# Substitutions in an antibody Fv against ribosomal protein bS20

The target is bacterial small ribosomal subunit protein bS20: MANHKSALKRAKQNTIKQMRNRSYKTRLRNMVKKVNQAVEAQSVDEAKTILVETQSIIDKCASKGVIHKNTASRKISRLAKKVEALAG

The starting Fv, with heavy (HC) and light (LC) chains each numbered sequentially: VH: EVQLLESGPELVRLGASVKVSCKASGYTSPHPTIYWVKQSHGKSLEWIGYISTSLGMASYNQKFKGKATLTVDKSSSTAFMHLNSLTSEDSAVYYCARANFDYDTGTVEIYWGQGTSVTVSS VL: DIVMTQAAPSVPVTPGESVSISCRSSKSLVNKKGRNFLYWFLQRPGQSPQLLIYRASNRDSGVPDRFSGSGSGTAFTLRISKVEAEDVGVYYCMQNLQSPWTFGGGTKLDVK

The two are predicted to dock like this:
């Protein structure tokens, strides 16, 4: 096997990455809910502001490998479409 | 057909708190956004905020942050507004409202509660 | 905050006549697609507000066609043709483009 130190280092890094990915996914889920709530309430400026923040989080999730690039693109496109229908 | 029934009139003392309820009746969608509006005597209307009954999240007019707290009890389909540290400037009629916005067709439906009169006595 | 101004606090009218109620906003309420985030409400004496006009010019369901809304951007008008006695009340404009959502001061229609 690779030496014992290399295996332990990889196990620690995987654990840290898993915890970080879970935190990003939770933030993303909450922000998507906030965009949808603002659209439901017809709050134009809130929807636009929250969308910008949500796009940033989706981009971070994609760049860190938390979600696939194609999934990120679809999520952004769907949210932006809802906000555009509201805000125009 | 759709009605929003608000709690009865309140006479309260300076510095006290009050809780106004707003209950939907009839067979309506279980997830409308509930809006709260203040109308001081002889004056216009002010938006206080709204709460999503489906997502349970509130949003406030900055003027009313710290004064009003919006909550919902999903099991009874009842929305609540709590007003704290009451002053004479809080004397008003408080309305709840429900709106359906259909962005595809652009139609809007709005339903209002009957209003709750809050009088703050010195 | 977007300030909504209704310059006339009261307008007297005789039944059968027509009247116009004005509303101005401190910022444009029209978006790039021509949508105006402007609403008109009527509050009859002792009653809750009711929606009359949404998005500047669209009548709510059940609102008589003698009510019409017009205008765009910063200046809006509610016209009531052939005023009836039941049209008495206070008319409010409202914007929902920017939080907080704001109302005009109201215009009382005094039907004589």
């Amino acid at each position: 096997m690779a030496n014992h130190k290399s295996a332990l280092k990889r196990a620690k890094q995987n654990t840290i990455k898993q915890m970080r990915n879970r935190s990003y996914k939770t933030r993303l889920r909450n922000m998507v809910k906030k965009v949808n709530q603002a659209v439901e309430a017809q709050s134009v400026d809130e929807a636009k502001t929250i969308l910008v923040e949500t796009q940033s989080i989706i981009d971070k999730c994609a760049s860190k490998g938390v979600i696939h690039k194609n999934t990120a693109s679809r999520k952004i496109s769907r949210l932006a479409k809802k906000v555009e229908a509201l805000a125009g | 057909e759709v009605q929003l029934l608000e709690s009865g009139p309140e006479l309260v003392r300076l510095g006290a708190s009050v809780k106004v309820s707003c209950k939907a009746s009839g067979y309506t969608s279980p997830h409308p956004t509930i809006y709260w509006v203040k109308q001081s005597h002889g004056k216009s209307l002010e938006w206080i905020g709204y709460i999503s009954t489906s997502l349970g999240m509130a949003s406030y007019n900055q003027k009313f942050k710290g004064k009003a707290t919006l909550t919902v009890d999903k099991s009874s389909s009842t929305a609540f507004m709590h007003l704290n540290s009451l002053t004479s400037e809080d004397s008003a009629v408080y309305y709840c409202a429900r709106a359906n916005f259909d962005y595809d067709t652009g139609t809007v439906e709005i339903y209002w509660g009957q209003g709750t009169s809050v009088t703050v006595s010195s | 905050d977007i300030v909504m101004t209704q310059a006339a606090p009261s307008v007297p009218v005789t039944p059968g006549e027509s009247v116009s109620i004005s509303c101005r906003s401190s910022k444009s309420l029209v978006n790039k697609k021509g949508r105006n985030f402007l609403y008109w409400f009527l509050q009859r004496p002792g009653q809750s507000p009711q929606l009359l006009i949404y998005r500047a010019s669209n009548r709510d369901s059940g609102v008589p066609d003698r009510f019409s809304g017009s205008g765009s951007g910063t200046a809006f008008t509610l016209r009531i043709s052939k005023v009836e006695a039941e049209d008495v009340g206070v008319y409010y404009c409202m914007q929902n483009l920017q939080s907080p959502w704001t109302f005009g001061g109201g215009t009382k229609l005094d039907v004589k």

All structures and outcomes here are computed predictions, with no binding measurements behind them.

## LC L97R

LC L97 only grazes target V44 and D45. The arginine mutant ranks lower and has no reliable pose. A long, charged side chain may fit poorly beside the hydrophobic valine.

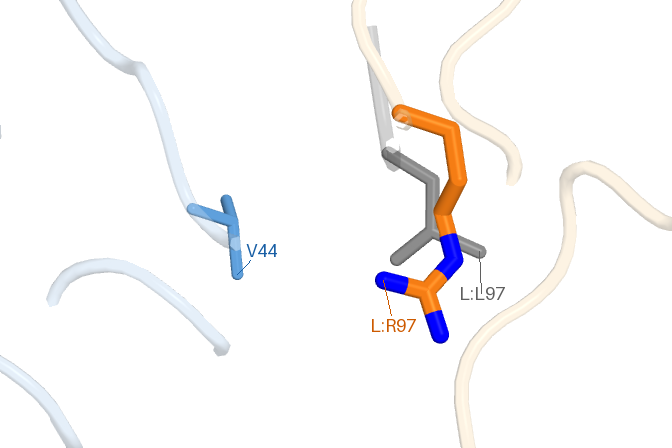
LC L97R near target V44, with the old side chain gray, the new one orange and target residues blue. Dashes in these pictures mark polar contacts in a single prediction; the text counts only contacts that most of the models share.

## LC K33N

LC K33 forms a salt bridge with target E84 and rests against G88. Asparagine is predicted to be harmless, but is not kept. It hydrogen-bonds to the target G88 backbone, perhaps offsetting the lost salt bridge.

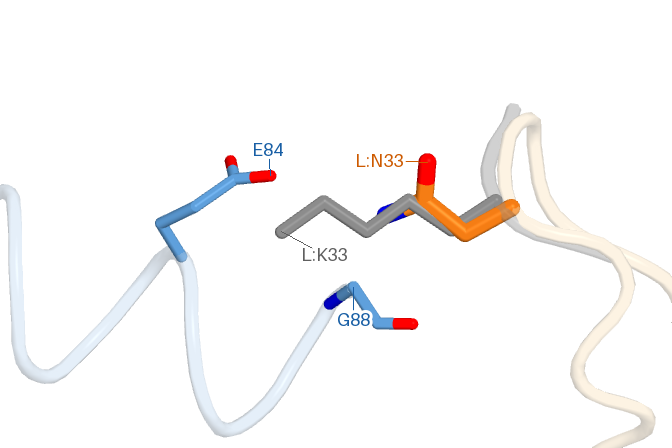
LC K33N with target E84 and G88.

## HC Y50V/LC W101Q

HC Y50 lies against target Q37, A41 and S43 and hydrogen-bonds to E46, while LC W101 covers target Q42 and S43. The pair is expected to reduce affinity. No dependable pose emerges, though removing both aromatic rings plausibly costs packing.

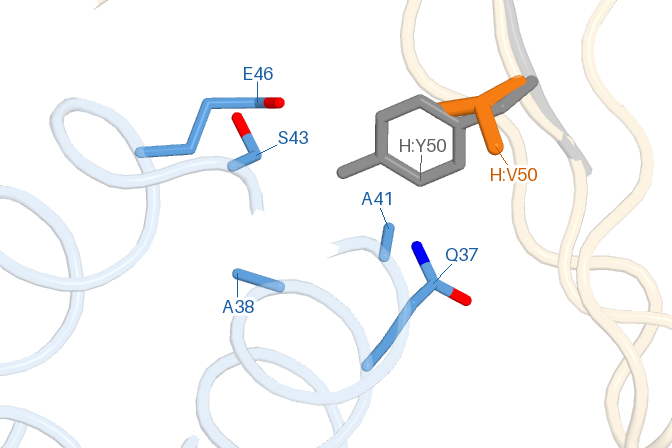
HC Y50V overlaid on the earlier pose, near target Q37, A41, S43 and E46.

## HC A99S

HC A99, in CDR-H3, has no stable target contact. The serine mutant is predicted to bind more tightly and becomes the best design so far. Its hydroxyl hydrogen-bonds to target Q42, probably helping by satisfying that amide with little added bulk. HC F101 also gains packing against target L86.

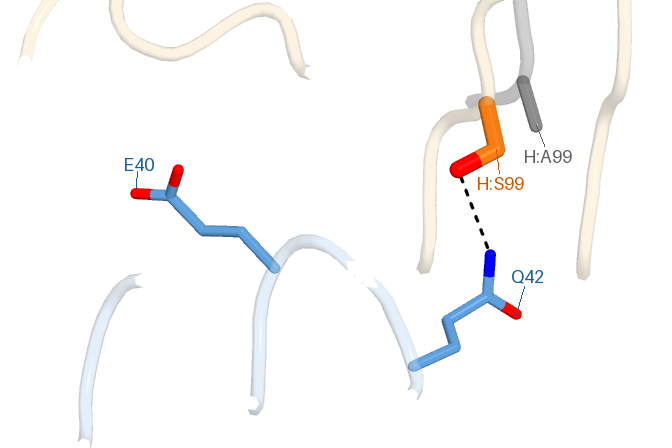
HC A99S with target E40 and Q42.

## HC Y50R/V108L

HC Y50 hydrogen-bonds to target E46 and contacts Q37 and A41; HC V108 touches target Q42. This mutant ranks far lower and cannot be placed with confidence. Arginine might complement a glutamate's charge, but either larger-reaching side chain could disturb the fit.

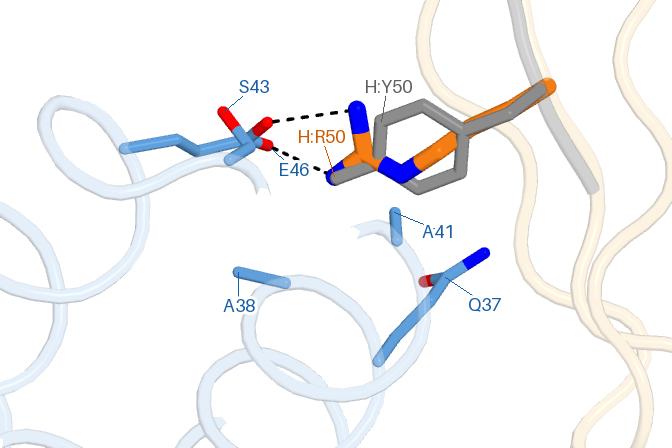
HC Y50R among target Q37, A41, S43 and E46.

## HC M57L

HC M57 leans on target K34, and its backbone hydrogen-bonds to target Q37. Leucine leaves the ranking about level, so methionine stays. The target K34 contact survives without the hydrogen bond, suggesting that another hydrophobic side chain suffices.

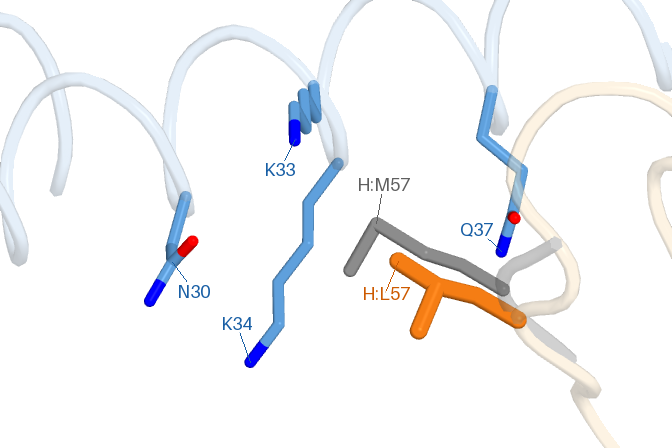
HC M57L beside target N30, K33, K34 and Q37.

## HC S99A/LC W101Y

HC S99 hydrogen-bonds to target Q42, and LC W101 contacts target Q42 and S43. Changing both is predicted to be harmful. The pose is uncertain, but undoing the helpful serine could explain the drop without implicating tyrosine.

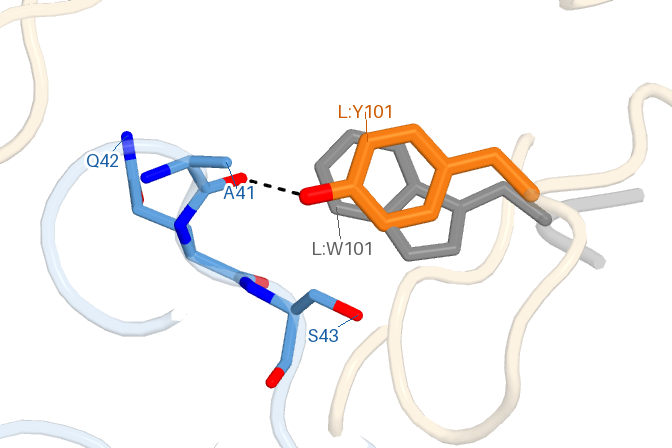
LC W101Y with target A41, Q42 and S43.

## HC P32S/V108S

HC P32 makes no lasting contact, while HC V108 sits against target Q42. The mutant ranks higher, and both serines carry forward. Neither touches the target much, but HC H31 and Y103 gain hydrogen bonds to target E40 as HC S99 loses its bond to target Q42. The benefit may come from the loops resettling, through either substitution.

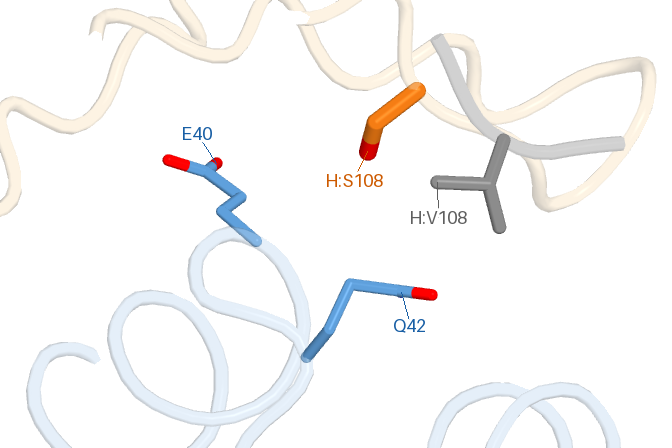
HC V108S near target E40 and Q42.

## HC T33D/S59N

HC T33 touches target A41, and HC S59 hydrogen-bonds to target E46. This mutant is predicted to bind far more weakly, with no trustworthy pose. Aspartate may be repelled by nearby target E40, although asparagine could also disrupt the bond to E46.

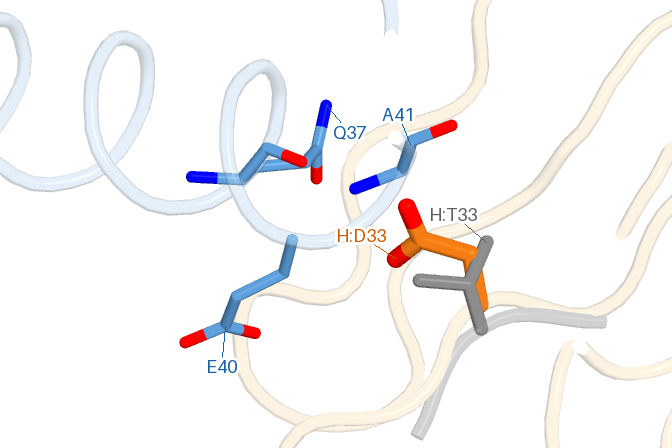
HC T33D overlaid on the earlier pose, beside target Q37, E40 and A41.

## HC S99N

HC S99 now just brushes target E40. Asparagine ranks about the same and is not adopted. It hydrogen-bonds to the target E40 backbone, a reminder that a new bond need not bring a net gain.

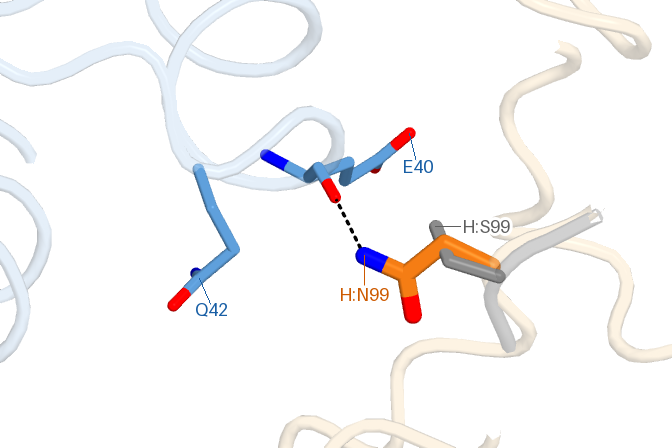
HC S99N with target E40 and Q42.

## HC Y50F/LC F37Y

HC Y50 hydrogen-bonds to target E46 amid its packing contacts; LC F37 lies against target V44 and A87. Together the substitutions are expected to reduce affinity. LC Y37 adds hydrogen bonds to the target L86 and A87 backbone, while HC F50 keeps most packing but cannot bond to target E46. That missing hydroxyl is a plausible cause, though it is not isolated.

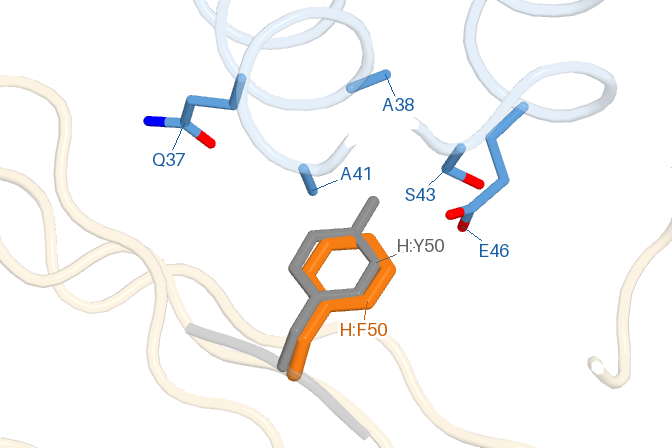
HC Y50F among target Q37, A41, S43 and E46.

## HC L55S/LC W101F

HC L55 touches target K33, and LC W101 meets target Q42 and S43. The pair is expected to enhance affinity and joins the best design so far. HC S55 hydrogen-bonds to target Q37, LC F101 still contacts target S43, and HC T33 gains a bond to target E40. Better polar pairing, the smaller ring or both could be responsible.

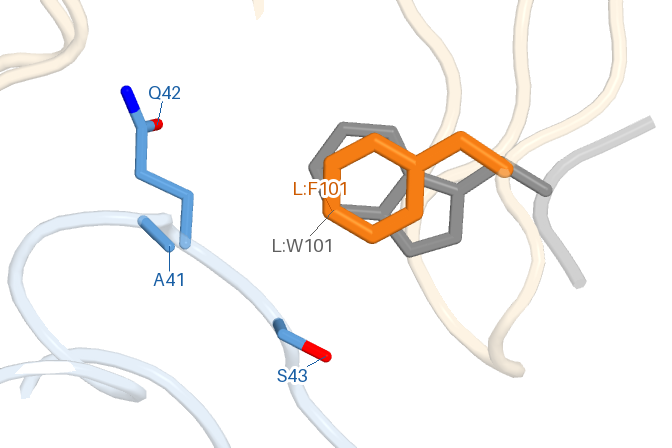
LC W101F with target A41, Q42 and S43.

## HC S52L/LC Y39I

HC S52 nestles against target Q37, and LC Y39 hydrogen-bonds to target Q42. Replacing them is predicted to be very harmful. No convincing pose results; leucine may crowd the helix, and isoleucine cannot supply tyrosine's hydrogen bond.

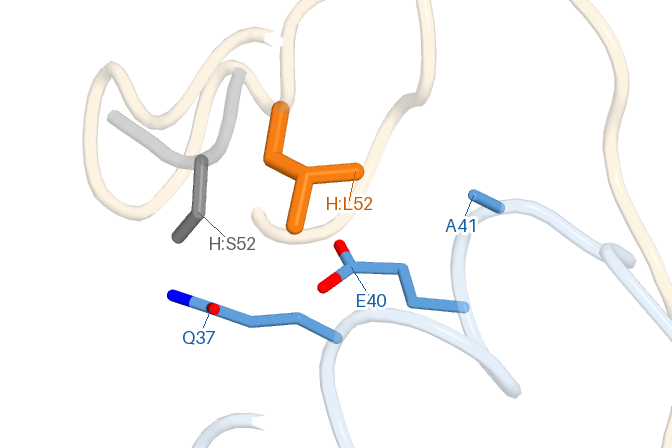
HC S52L near target Q37, E40 and A41.

## HC T33F/Y50F

HC T33 and Y50 both touch target A41 and hydrogen-bond to target E40 and E46, respectively. The double phenylalanine mutant ranks far lower. Its placement is unresolved, but losing both hydroxyls and adding bulk at HC position 33 likely suits these glutamates poorly.

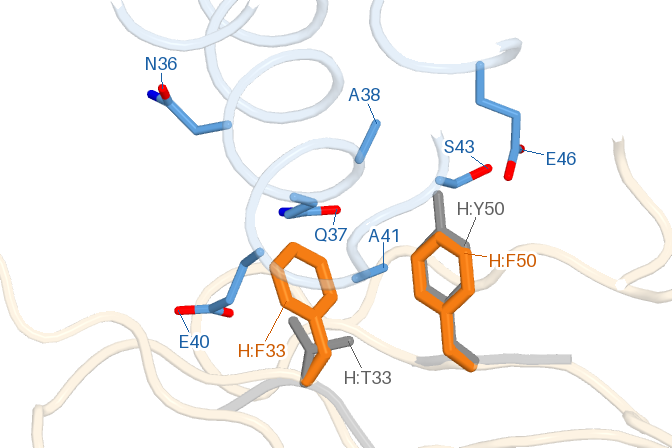
HC T33F/Y50F overlaid on the earlier pose, with target Q37, E40, A41 and E46.

## HC S32D/F101M

HC S32 skims target E40, while HC F101 spans target V39, Q42, A85 and L86. The mutant is predicted to bind more weakly. HC D32 finds no steady partner, HC M101 packs against target E40 instead, and HC T33 loses its hold on that glutamate. Vacating the largely hydrophobic patch probably hurts, as might the added negative charge.

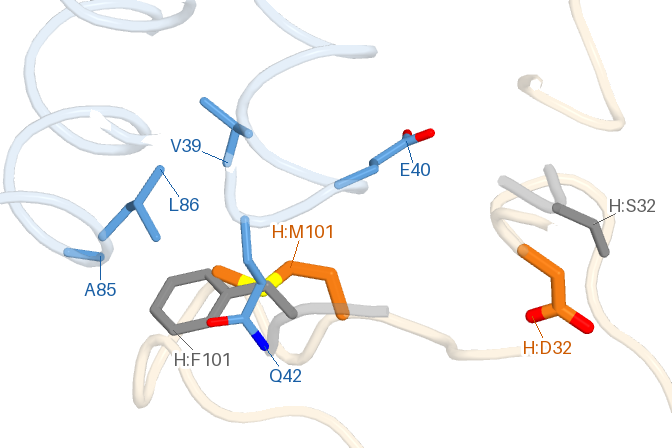
HC S32D/F101M with target V39, E40, Q42, A85 and L86.

## HC M57L/LC N31S

HC M57 now stretches across target N30, K33, K34 and Q37; LC N31 hydrogen-bonds to the target A87 and G88 backbone. The changes are predicted to be harmless, but are not retained. Leucine still reaches target K34 and Q37, and serine bonds to target G88. A new bond from LC R35 to the target E84 backbone may compensate for the losses.

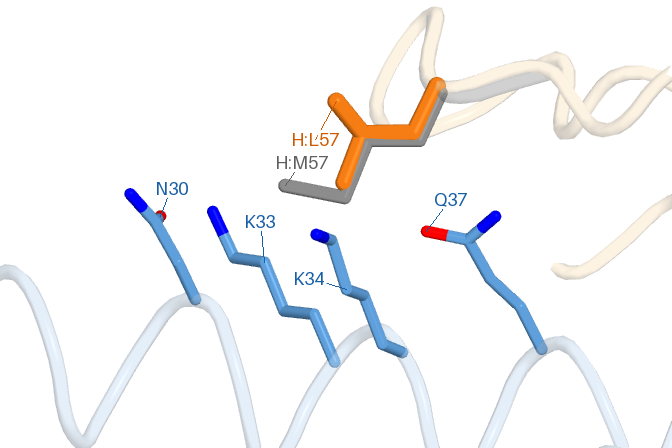
HC M57L in the double mutant, beside target N30, K33, K34 and Q37.

## HC M57L in the current background

Here HC M57, touching target N30, K33, K34 and Q37, is replaced alone. The ranking hardly moves, and methionine remains. Leucine contacts target K34 and bonds to Q37 through its own backbone, so methionine's wider reach appears dispensable.

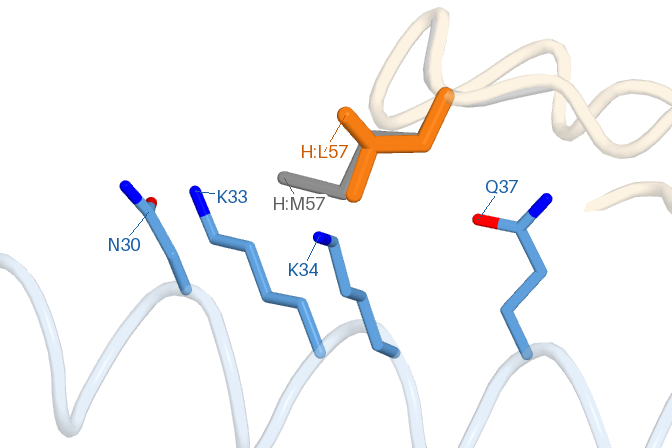
HC M57L with target N30, K33, K34 and Q37.

## LC Q98E/S99T

LC Q98 lightly touches target D45; LC S99 bonds to that aspartate through its backbone and contacts target E46. Predicted affinity is essentially unchanged, and neither substitution is kept. Threonine retains only the target E46 contact, while glutamate brings a like charge close to target D45. Added packing there by LC E98 and L97 may balance the cost.

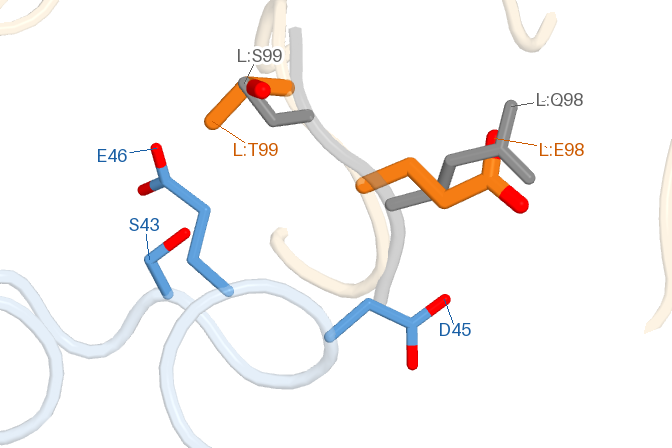
LC Q98E/S99T near target S43, D45 and E46.

## The final design and what the target favors

The best design carries HC P32S/L55S/A99S/V108S and LC W101F: VH: EVQLLESGPELVRLGASVKVSCKASGYTSPHSTIYWVKQSHGKSLEWIGYISTSSGMASYNQKFKGKATLTVDKSSSTAFMHLNSLTSEDSAVYYCARSNFDYDTGTSEIYWGQGTSVTVSS VL: DIVMTQAAPSVPVTPGESVSISCRSSKSLVNKKGRNFLYWFLQRPGQSPQLLIYRASNRDSGVPDRFSGSGSGTAFTLRISKVEAEDVGVYYCMQNLQSPFTFGGGTKLDVK

It ranks far higher than the start, and its interface is predicted with moderate confidence.

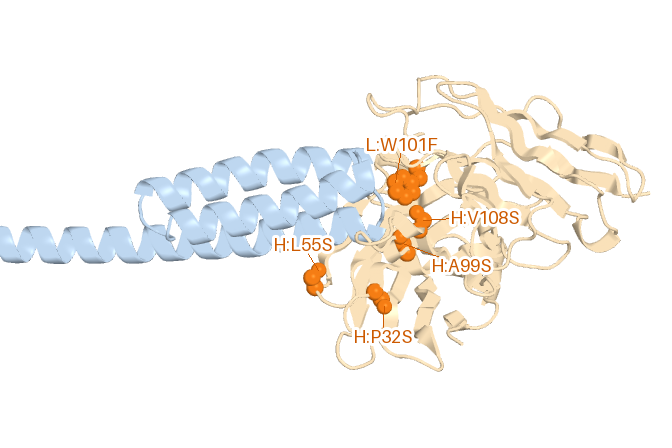
The final complex, with the target pale blue, the binder pale orange and substituted side chains as orange spheres.

The predictions favor a binder that surrounds target Q37 through E46 with hydrogen-bonding groups. Target Q42 pairs with HC S99, HC S108 and LC Y39, and only the HC S99 gain is shown in isolation. Hydroxyls also suit HC T33 against target E40, HC S55 against target Q37, and HC Y50 and S59 against target E46.

For packing, the models favor aromatic rings: HC F101 by target V39, A85 and L86, LC F37 by target V44 and A87, and LC F101 by target S43. HC position 57 accepts leucine, and LC positions 31, 33, 98 and 99 tolerate the polar alternatives tried.

The predictions argue against arginine at LC position 97. Less certainly, since these changes came in pairs, they also disfavor replacing HC Y50, HC F101 or LC Y39, placing acids at HC positions 32 or 33, and adding bulk at HC positions 33 or 52.